Designing a minibinder against pyocin activator protein PrtN

The target is pyocin activator protein PrtN from an unclassified Sulfitobacter: MARLSRAPIKPASKKLPQTQVLFTHKEKVKKLMKTIDLLLARFGGEPVIPLEIAANYWNFKPDTLKQKIDDGEIRIPYFSLDESSQKARKFILLVDLATLIENKYAAATAKFQDQWAELDAV

The starting minibinder is: DDDDEYKELLEELAKMMETLLSALEKAAEEFSKTTSPRTRRMIRRTMRVFITRLRFGISLAEEIIEDMRRQ

Backbone model:
């Protein structure tokens, strides 16, 4: 009887399911995709925006947003790109707008969670 | 289909990184235009944020590509 000789069959490896690997990468992309990335996409990669554009996001008049910053209610610095003119247009960093949006969202989320906790306690 | 989902994930990541690179280029241009120390510090701060996010994007792309090759 001829001897059948073959390399030992490799033990079946337990591979992670492809759906679990892909899910992990989706979670990593979600962590990378922050408010700043969404705003950059919206504004075509502009790192700074005019103060009046930022004010329009919350239906503020430009003077209202400026006053809230000057009063310390909103802690975002504005600046001019041309310091030689007092009439120079004022700008903020888009990353600071992203932080402001995140802070407002966190406050709203906390309020919403308190309301859900009261409903679930019944 | 896993291959299509990997492709979509890489395309979305690449688009985000293109936008970050464009933002970094525009910030560098503004940095070169201004002599105000305060304005330069603010622009430099946002440039560091963009660079940090680009590093994350590169590292994640490498992981995704390696997993695709083991598929």
């Amino acid at each position: 009887m001829a001897r059948l000789s073959r390399a030992p069959i490799k033990p079946a490896s337990k591979k992670l399911p492809q759906t679990q690997v892909l899910f992990t990468h989706k979670e990593k992309v979600k962590k990378l995709m922050k408010t700043i990335d969404l705003l950059l996409a919206r504004f075509g990669g502009e790192p700074v925006i005019p103060l009046e554009i930022a004010a329009n996001y919350w239906n503020f008049k430009p003077d209202t947003l400026k006053q809230k910053i000057d009063d310390g209610e909103i802690r975002i610095p504005y600046f001019s790109l041309d310091e030689s003119s007092q009439k120079a247009r004022k700008f903020i960093l888009l990353v600071d707008l992203a932080t402001l949006i995140e802070n407002k969202y966190a406050a709203a989320t906390a309020k919403f969670q308190d309301q859900w906790a009261e409903l679930d306690a019944v | 289909d896993d291959d299509d989902e990997y492709k979509e994930l890489l395309e979305e990541l690449a688009k985000m990184m293109e936008t970050l690179l464009s933002a970094l280029e525009k910030a560098a241009e503004e940095f070169s235009k201004t002599t105000s120390p305060r304005t330069r510090r603010m622009i430099r701060r946002t440039m560091r944020v963009f660079i940090t996010r680009l590093r994350f994007g590169i590292s994640l792309a490498e992981e995704i590509i390696e997993d695709m090759r083991r598929q």

Every structure and every effect on binding described here is computed, not measured.

The first candidate is A23V/R53D. The binder's Ala23, in helix 1, rests on target Leu40, while its Arg53, in helix 2, touches target Lys34, hydrogen-bonds to the Leu32 backbone and forms a salt bridge with Asp37. What are these swaps likely to do to binding?

Prediction: Likely diminish it greatly. No reliable bound arrangement emerges. An aspartate facing target Asp37 would plausibly turn attraction into repulsion, though the bulkier valine may share the blame.

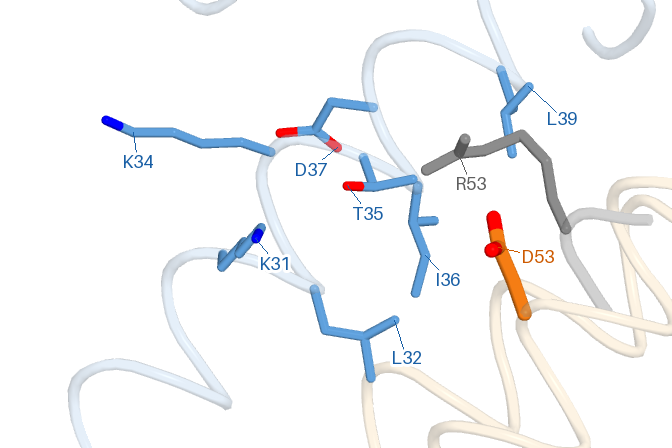
R53D near target Leu32, Lys34 and Asp37, with the old side chain gray, the new one orange and target residues blue. In every panel, a dashed line is a polar contact in that particular model; the description keeps to bonds found in a majority of the models.

Assume S22R/G57S is introduced instead. The binder's Ser22, in helix 1, only grazes target Gly45, and its Gly57, in helix 2, just reaches target Leu32. Is binding predicted to drop?

Prediction: No, it is predicted to rise, and this candidate becomes the parent sequence for further swaps. Arg22 hydrogen-bonds to the backbone of target Gly44, while Ser57 still only brushes target Leu32. The new bond may help, but neither swap is tested alone.

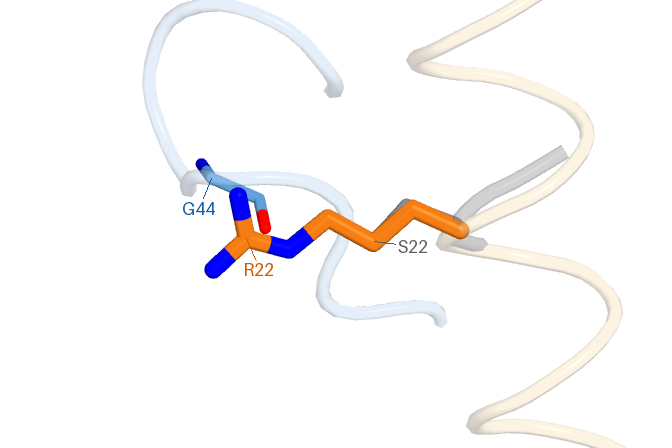
S22R beside target Gly44.

In L20F/F56Y, the binder's Leu20 starts at the fringe of target Asp37 and Leu40, and its Phe56 lies against target Leu32. How does binding shift, if at all?

Prediction: It shifts sharply downward. Phe20 presses on both of its target neighbours, Tyr56 keeps the old contact, and the binder's Met16 loses touch with target Asp37. The added bulk may disturb how the helices sit.

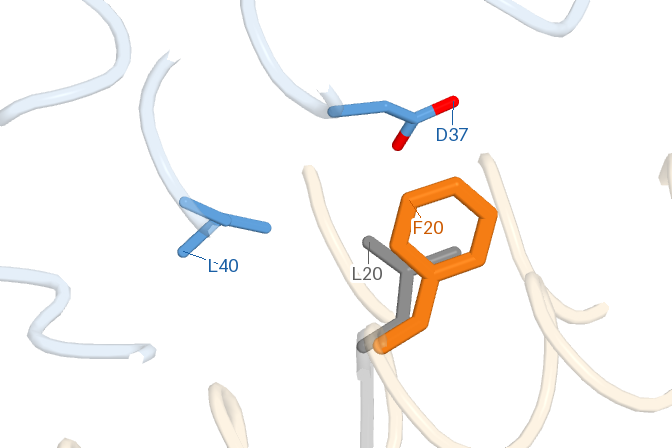
L20F beside target Asp37 and Leu40.

The binder's Met42, in helix 2, nestles against target Pro77, Phe79 and Leu93. Is the M42L version a better binder than the parent sequence?

Prediction: Yes, it is modelled as the better binder, and the swap is kept. Leu42 holds on to target Pro77 and Phe79 but gives up Leu93. The contacts do not explain the gain, though a less flexible side chain may cost less to fix in place.

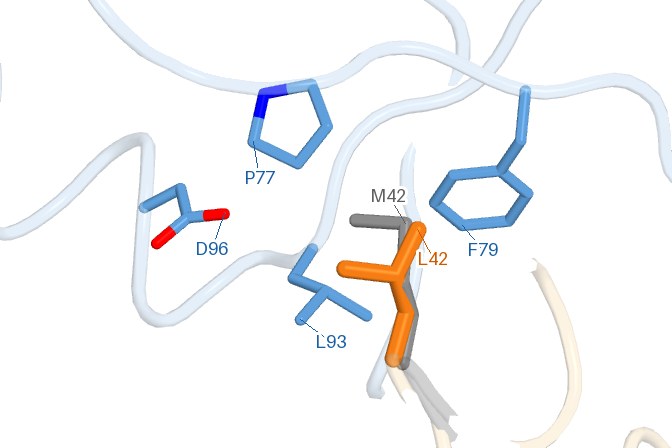
M42L among target Pro77, Phe79 and Leu93.

The binder's loop residue Thr35 hydrogen-bonds to target Glu83 through both backbone and side chain, and its Thr39, in helix 2, touches target Phe79. Could T35G/T39I cost the binder some of its grip?

Prediction: Yes, the modelled grip loosens greatly. Ile39 reaches target Phe79, Leu81 and Glu83, but the binder's Gly35 and Ser36 both let go of Glu83. Extra hydrophobic contact apparently cannot make up for a looser loop and lost hydrogen bonds.

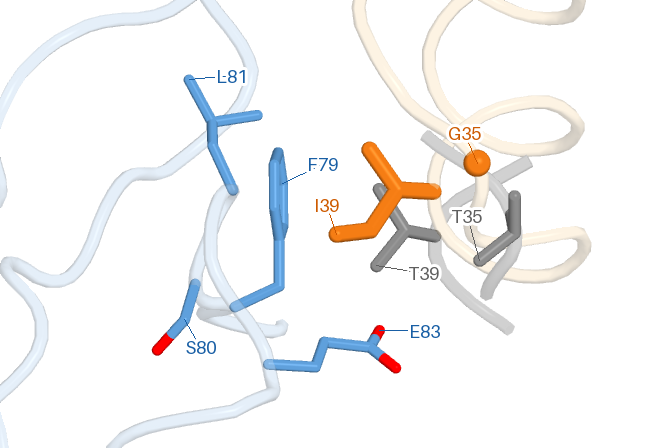
T35G/T39I near target Phe79, Leu81 and Glu83.

In the current parent sequence, Arg22 only skims target Gly44 and Gly45, and Ala23 sits against target Leu40 and Gly45. Does binding get worse or better with R22T/A23Q?

Prediction: Much worse, most likely. The binder cannot be placed with confidence. Both candidates that enlarge Ala23 fare badly, which suggests a tight space, although each carries a second swap.

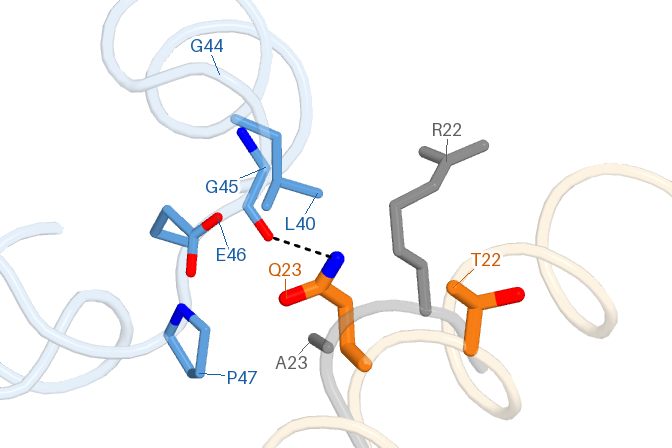
R22T/A23Q near target Leu40, Gly44 and Gly45.

In helix 1, the binder's Tyr6 hydrogen-bonds to target Gln18 and leans on Leu22, whereas its Leu21 has no lasting contact with the target. What is Y6M/L21R likely to do to binding?

Prediction: Likely next to nothing, so the parent sequence stays. Met6 lies against target Leu22 and His25, perhaps offsetting the lost hydrogen bond, and the binder's Arg21 remains clear of the interface.

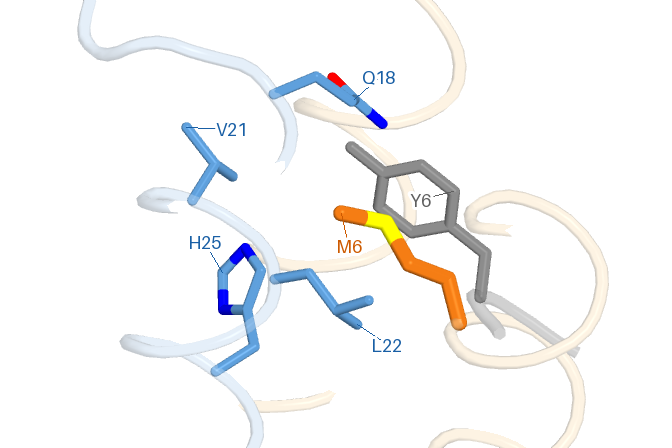
Y6M near target Gln18, Leu22 and His25.

Assume E5K/F50L is introduced. The binder's Glu5 touches target Leu22 and pairs with Lys26, and its Phe50, in helix 2, fills a hydrophobic patch of target Ile36, Leu40, Pro47 and Val95. Is binding predicted to drop?

Prediction: Yes, it is predicted to drop. Lys5 still touches target Leu22 but forms no salt bridge, and Leu50 scarcely reaches target Leu40 and Pro47. The reversed charge, the underfilled patch or both could be responsible.

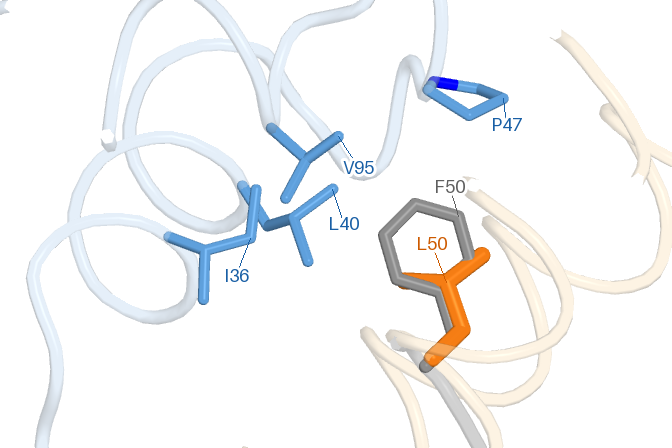
F50L among target Ile36, Leu40, Pro47 and Val95.

The binder's Met16, in helix 1, lies across target Leu32, Met33 and Asp37, and its Arg38, in helix 2, hydrogen-bonds to the backbone of target Tyr78. How does binding shift, if at all, with M16Y/R38K?

Prediction: It shifts far downward. Both new residues keep the old partners, but the binder's Ala23 loses target Leu40 and Gly45, and its Arg53 loses target Lys34. The rigid tyrosine ring may push the binder out of position.

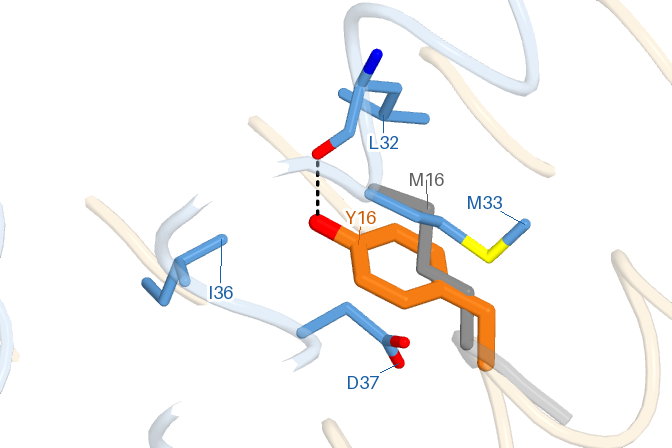
M16Y near target Leu32, Met33 and Asp37.

M16Q/T34S changes that same methionine along with the binder's loop residue Thr34, which hydrogen-bonds to target Glu83. Is this version a better binder than the parent sequence?

Prediction: No, it is expected to be a far poorer one. With no trustworthy model of the complex, there are no contacts to show which swap matters.

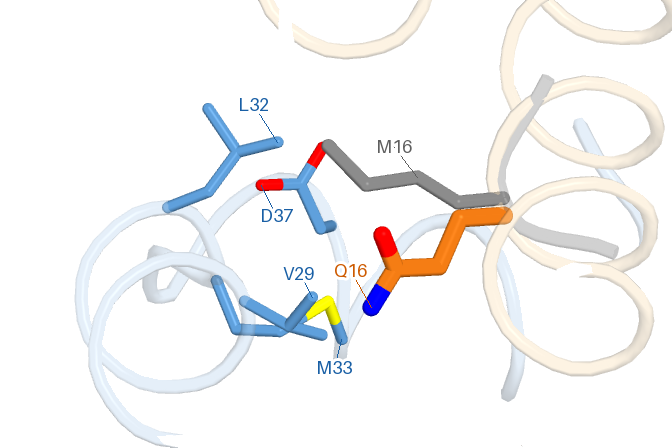
M16Q laid onto the parent's pose, near target Leu32, Met33 and Asp37.

Now take M16Q alone, again replacing the methionine that meets target Leu32, Met33 and Asp37. Could it cost the binder some grip?

Prediction: Yes, the computed grip loosens, though less than with the pair. Gln16 keeps these neighbours and even adds a hydrogen bond to target Asp37. That bond probably does not repay the cost of burying a polar amide beside hydrophobic side chains.

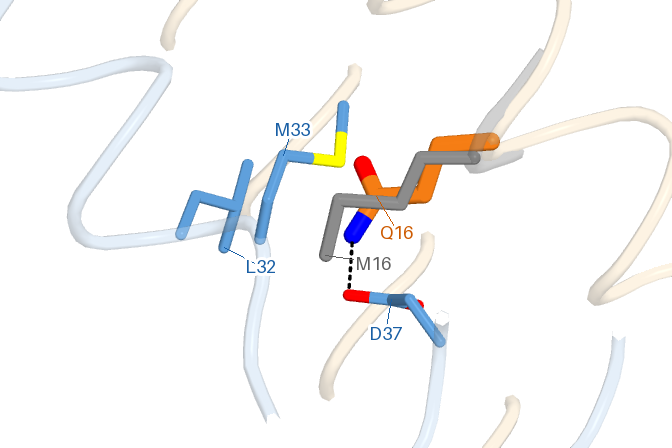
M16Q beside target Leu32, Met33 and Asp37.

The binder's Asp2, at the start of helix 1, touches target Gln18 and Leu22. Does binding get worse or better with D2I?

Prediction: Most likely neither, and the swap is not kept. Ile2 touches only target Gln18, and this end of the helix seems to contribute little.

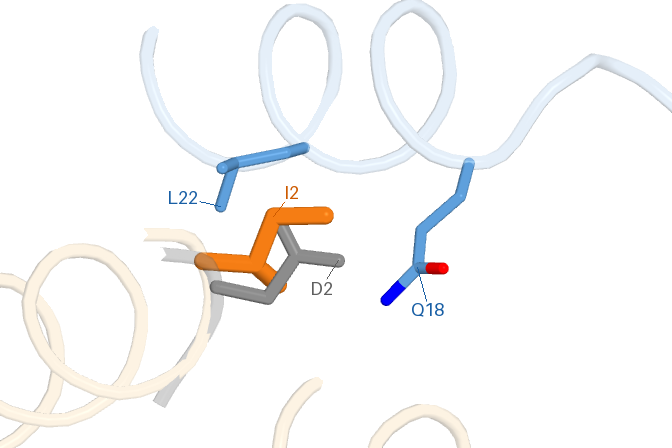
D2I near target Gln18 and Leu22.

The binder's Glu12, in helix 1, rests on target Val29, while its Arg53 engages target Leu32, Lys34 and Asp37. What is E12I/R53V likely to do to binding?

Prediction: Likely diminish it severely. No convincing complex forms in the model. Valine can supply neither the arginine's salt bridge nor its side-chain hydrogen bond, a plausible cause, though E12I may contribute.

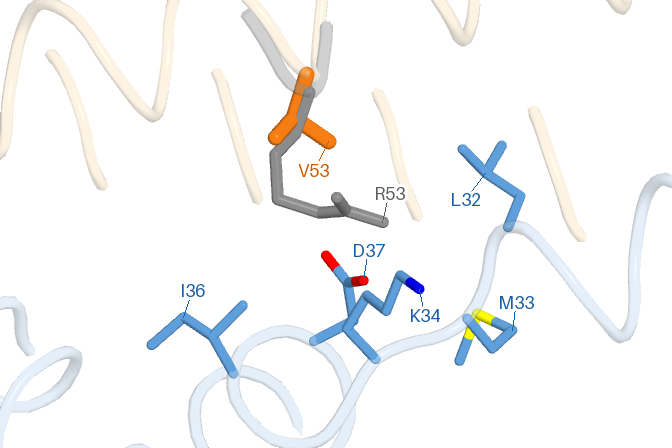
R53V laid onto the parent's pose, near target Leu32, Lys34 and Asp37.

Assume R53M/E63T is introduced, changing two helix 2 residues that form salt bridges, Arg53 with target Asp37 and Glu63 with target Lys28. Is binding predicted to drop?

Prediction: Yes, it is predicted to drop steeply, and the binder's placement is again uncertain. Methionine is long but uncharged. Every candidate lacking Arg53 fares this way, which points to its charged, hydrogen-bonding tip, although none isolates it.

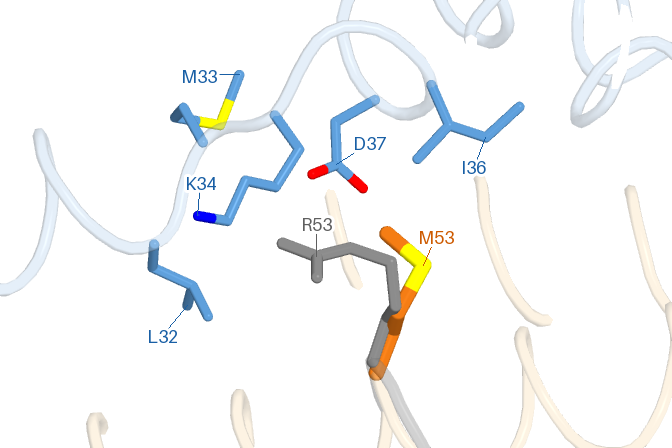
R53M laid onto the parent's pose, near target Leu32, Lys34 and Asp37.

The binder's Thr34 hydrogen-bonds to target Glu83, and its Ser57 makes only glancing contact with target Leu32. How does binding shift, if at all, with T34S/S57T?

Prediction: It shifts upward, and both swaps enter the parent sequence. Ser34 has no stable target contact, while Thr57 settles onto target Leu32 as the binder's Phe56 leaves it. Threonine's extra methyl group may suit that leucine, but the credit cannot be assigned. T34S also appears in an earlier, far poorer candidate, so its effect may depend on context.

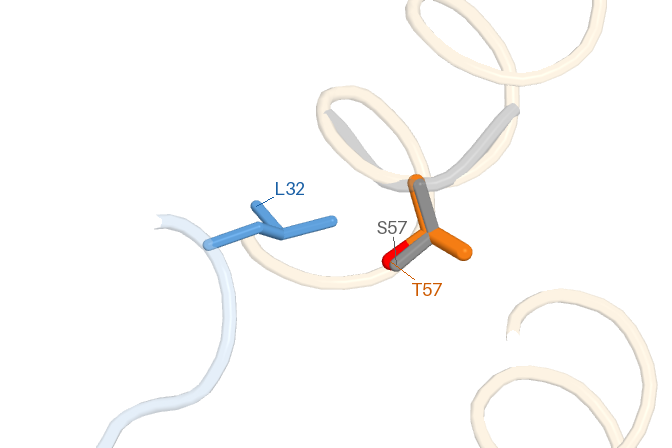
S57T beside target Leu32.

The binder's Thr19, in helix 1, sits against target Leu40. Is the T19I version a better binder than the parent sequence?

Prediction: No, they are computed to be on par, and the parent sequence stands. Ile19 meets the same leucine, so the extra hydrophobicity appears to add little.

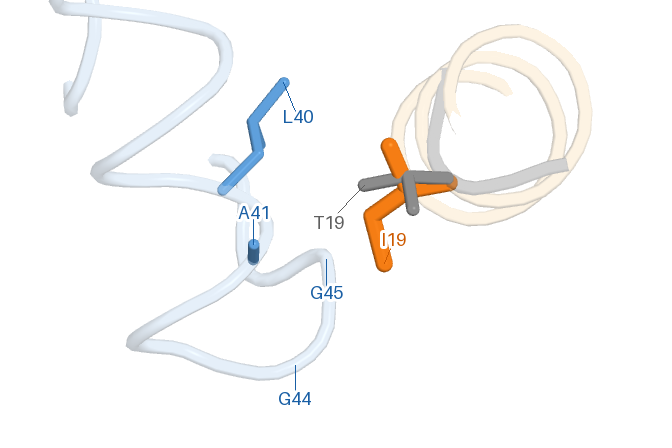
T19I near target Leu40, Ala41, Gly44 and Gly45.

The best design overall carries S22R/T34S/M42L/G57T. Its interface is confidently modelled, and it is predicted to bind far better than the start: DDDDEYKELLEELAKMMETLLRALEKAAEEFSKSTSPRTRRLIRRTMRVFITRLRFTISLAEEIIEDMRRQ

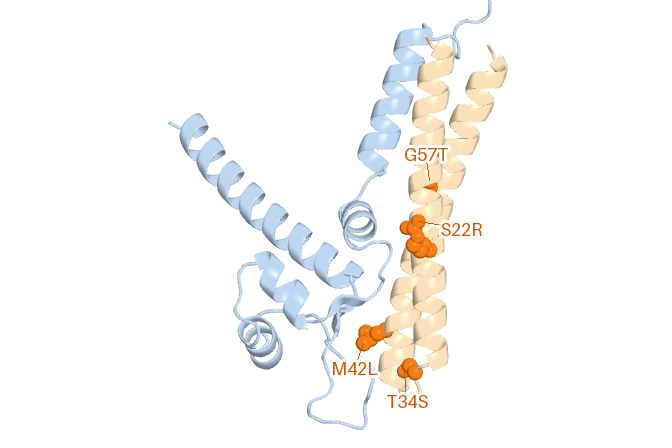
The whole final complex, with the target pale blue, the binder pale orange and side chains that differ from the start as orange spheres.

The predictions favor two helices that cover the target's hydrophobic surface and are anchored by polar contacts. At the centre, they favor binder Arg53 against target Asp37 and the Leu32 backbone, a flexible, nonpolar Met16 against target Leu32 and Met33, a large Phe50 over target Leu40, Pro47 and Val95, and a small Ala23 beside target Leu40 and Gly45. Farther out, they favor binder Leu42 on target Pro77 and Phe79, binder Thr57 on target Leu32, and a loop that stays in touch with target Glu83. Binder Arg22 accompanies a gain, but its hydrogen bond does not persist. Of these preferences, only those at positions 16 and 42 rest on single swaps.

Binder positions 2, 6, 19 and 21 tolerate the changes tried. The predictions disfavor candidates that remove Arg53, add bulk at 16, 20 or 23, make 16 polar, put glycine at 35, or shrink Phe50 while reversing the charge at 5. An added contact is no guarantee of better predicted binding, especially when neighbouring contacts are lost.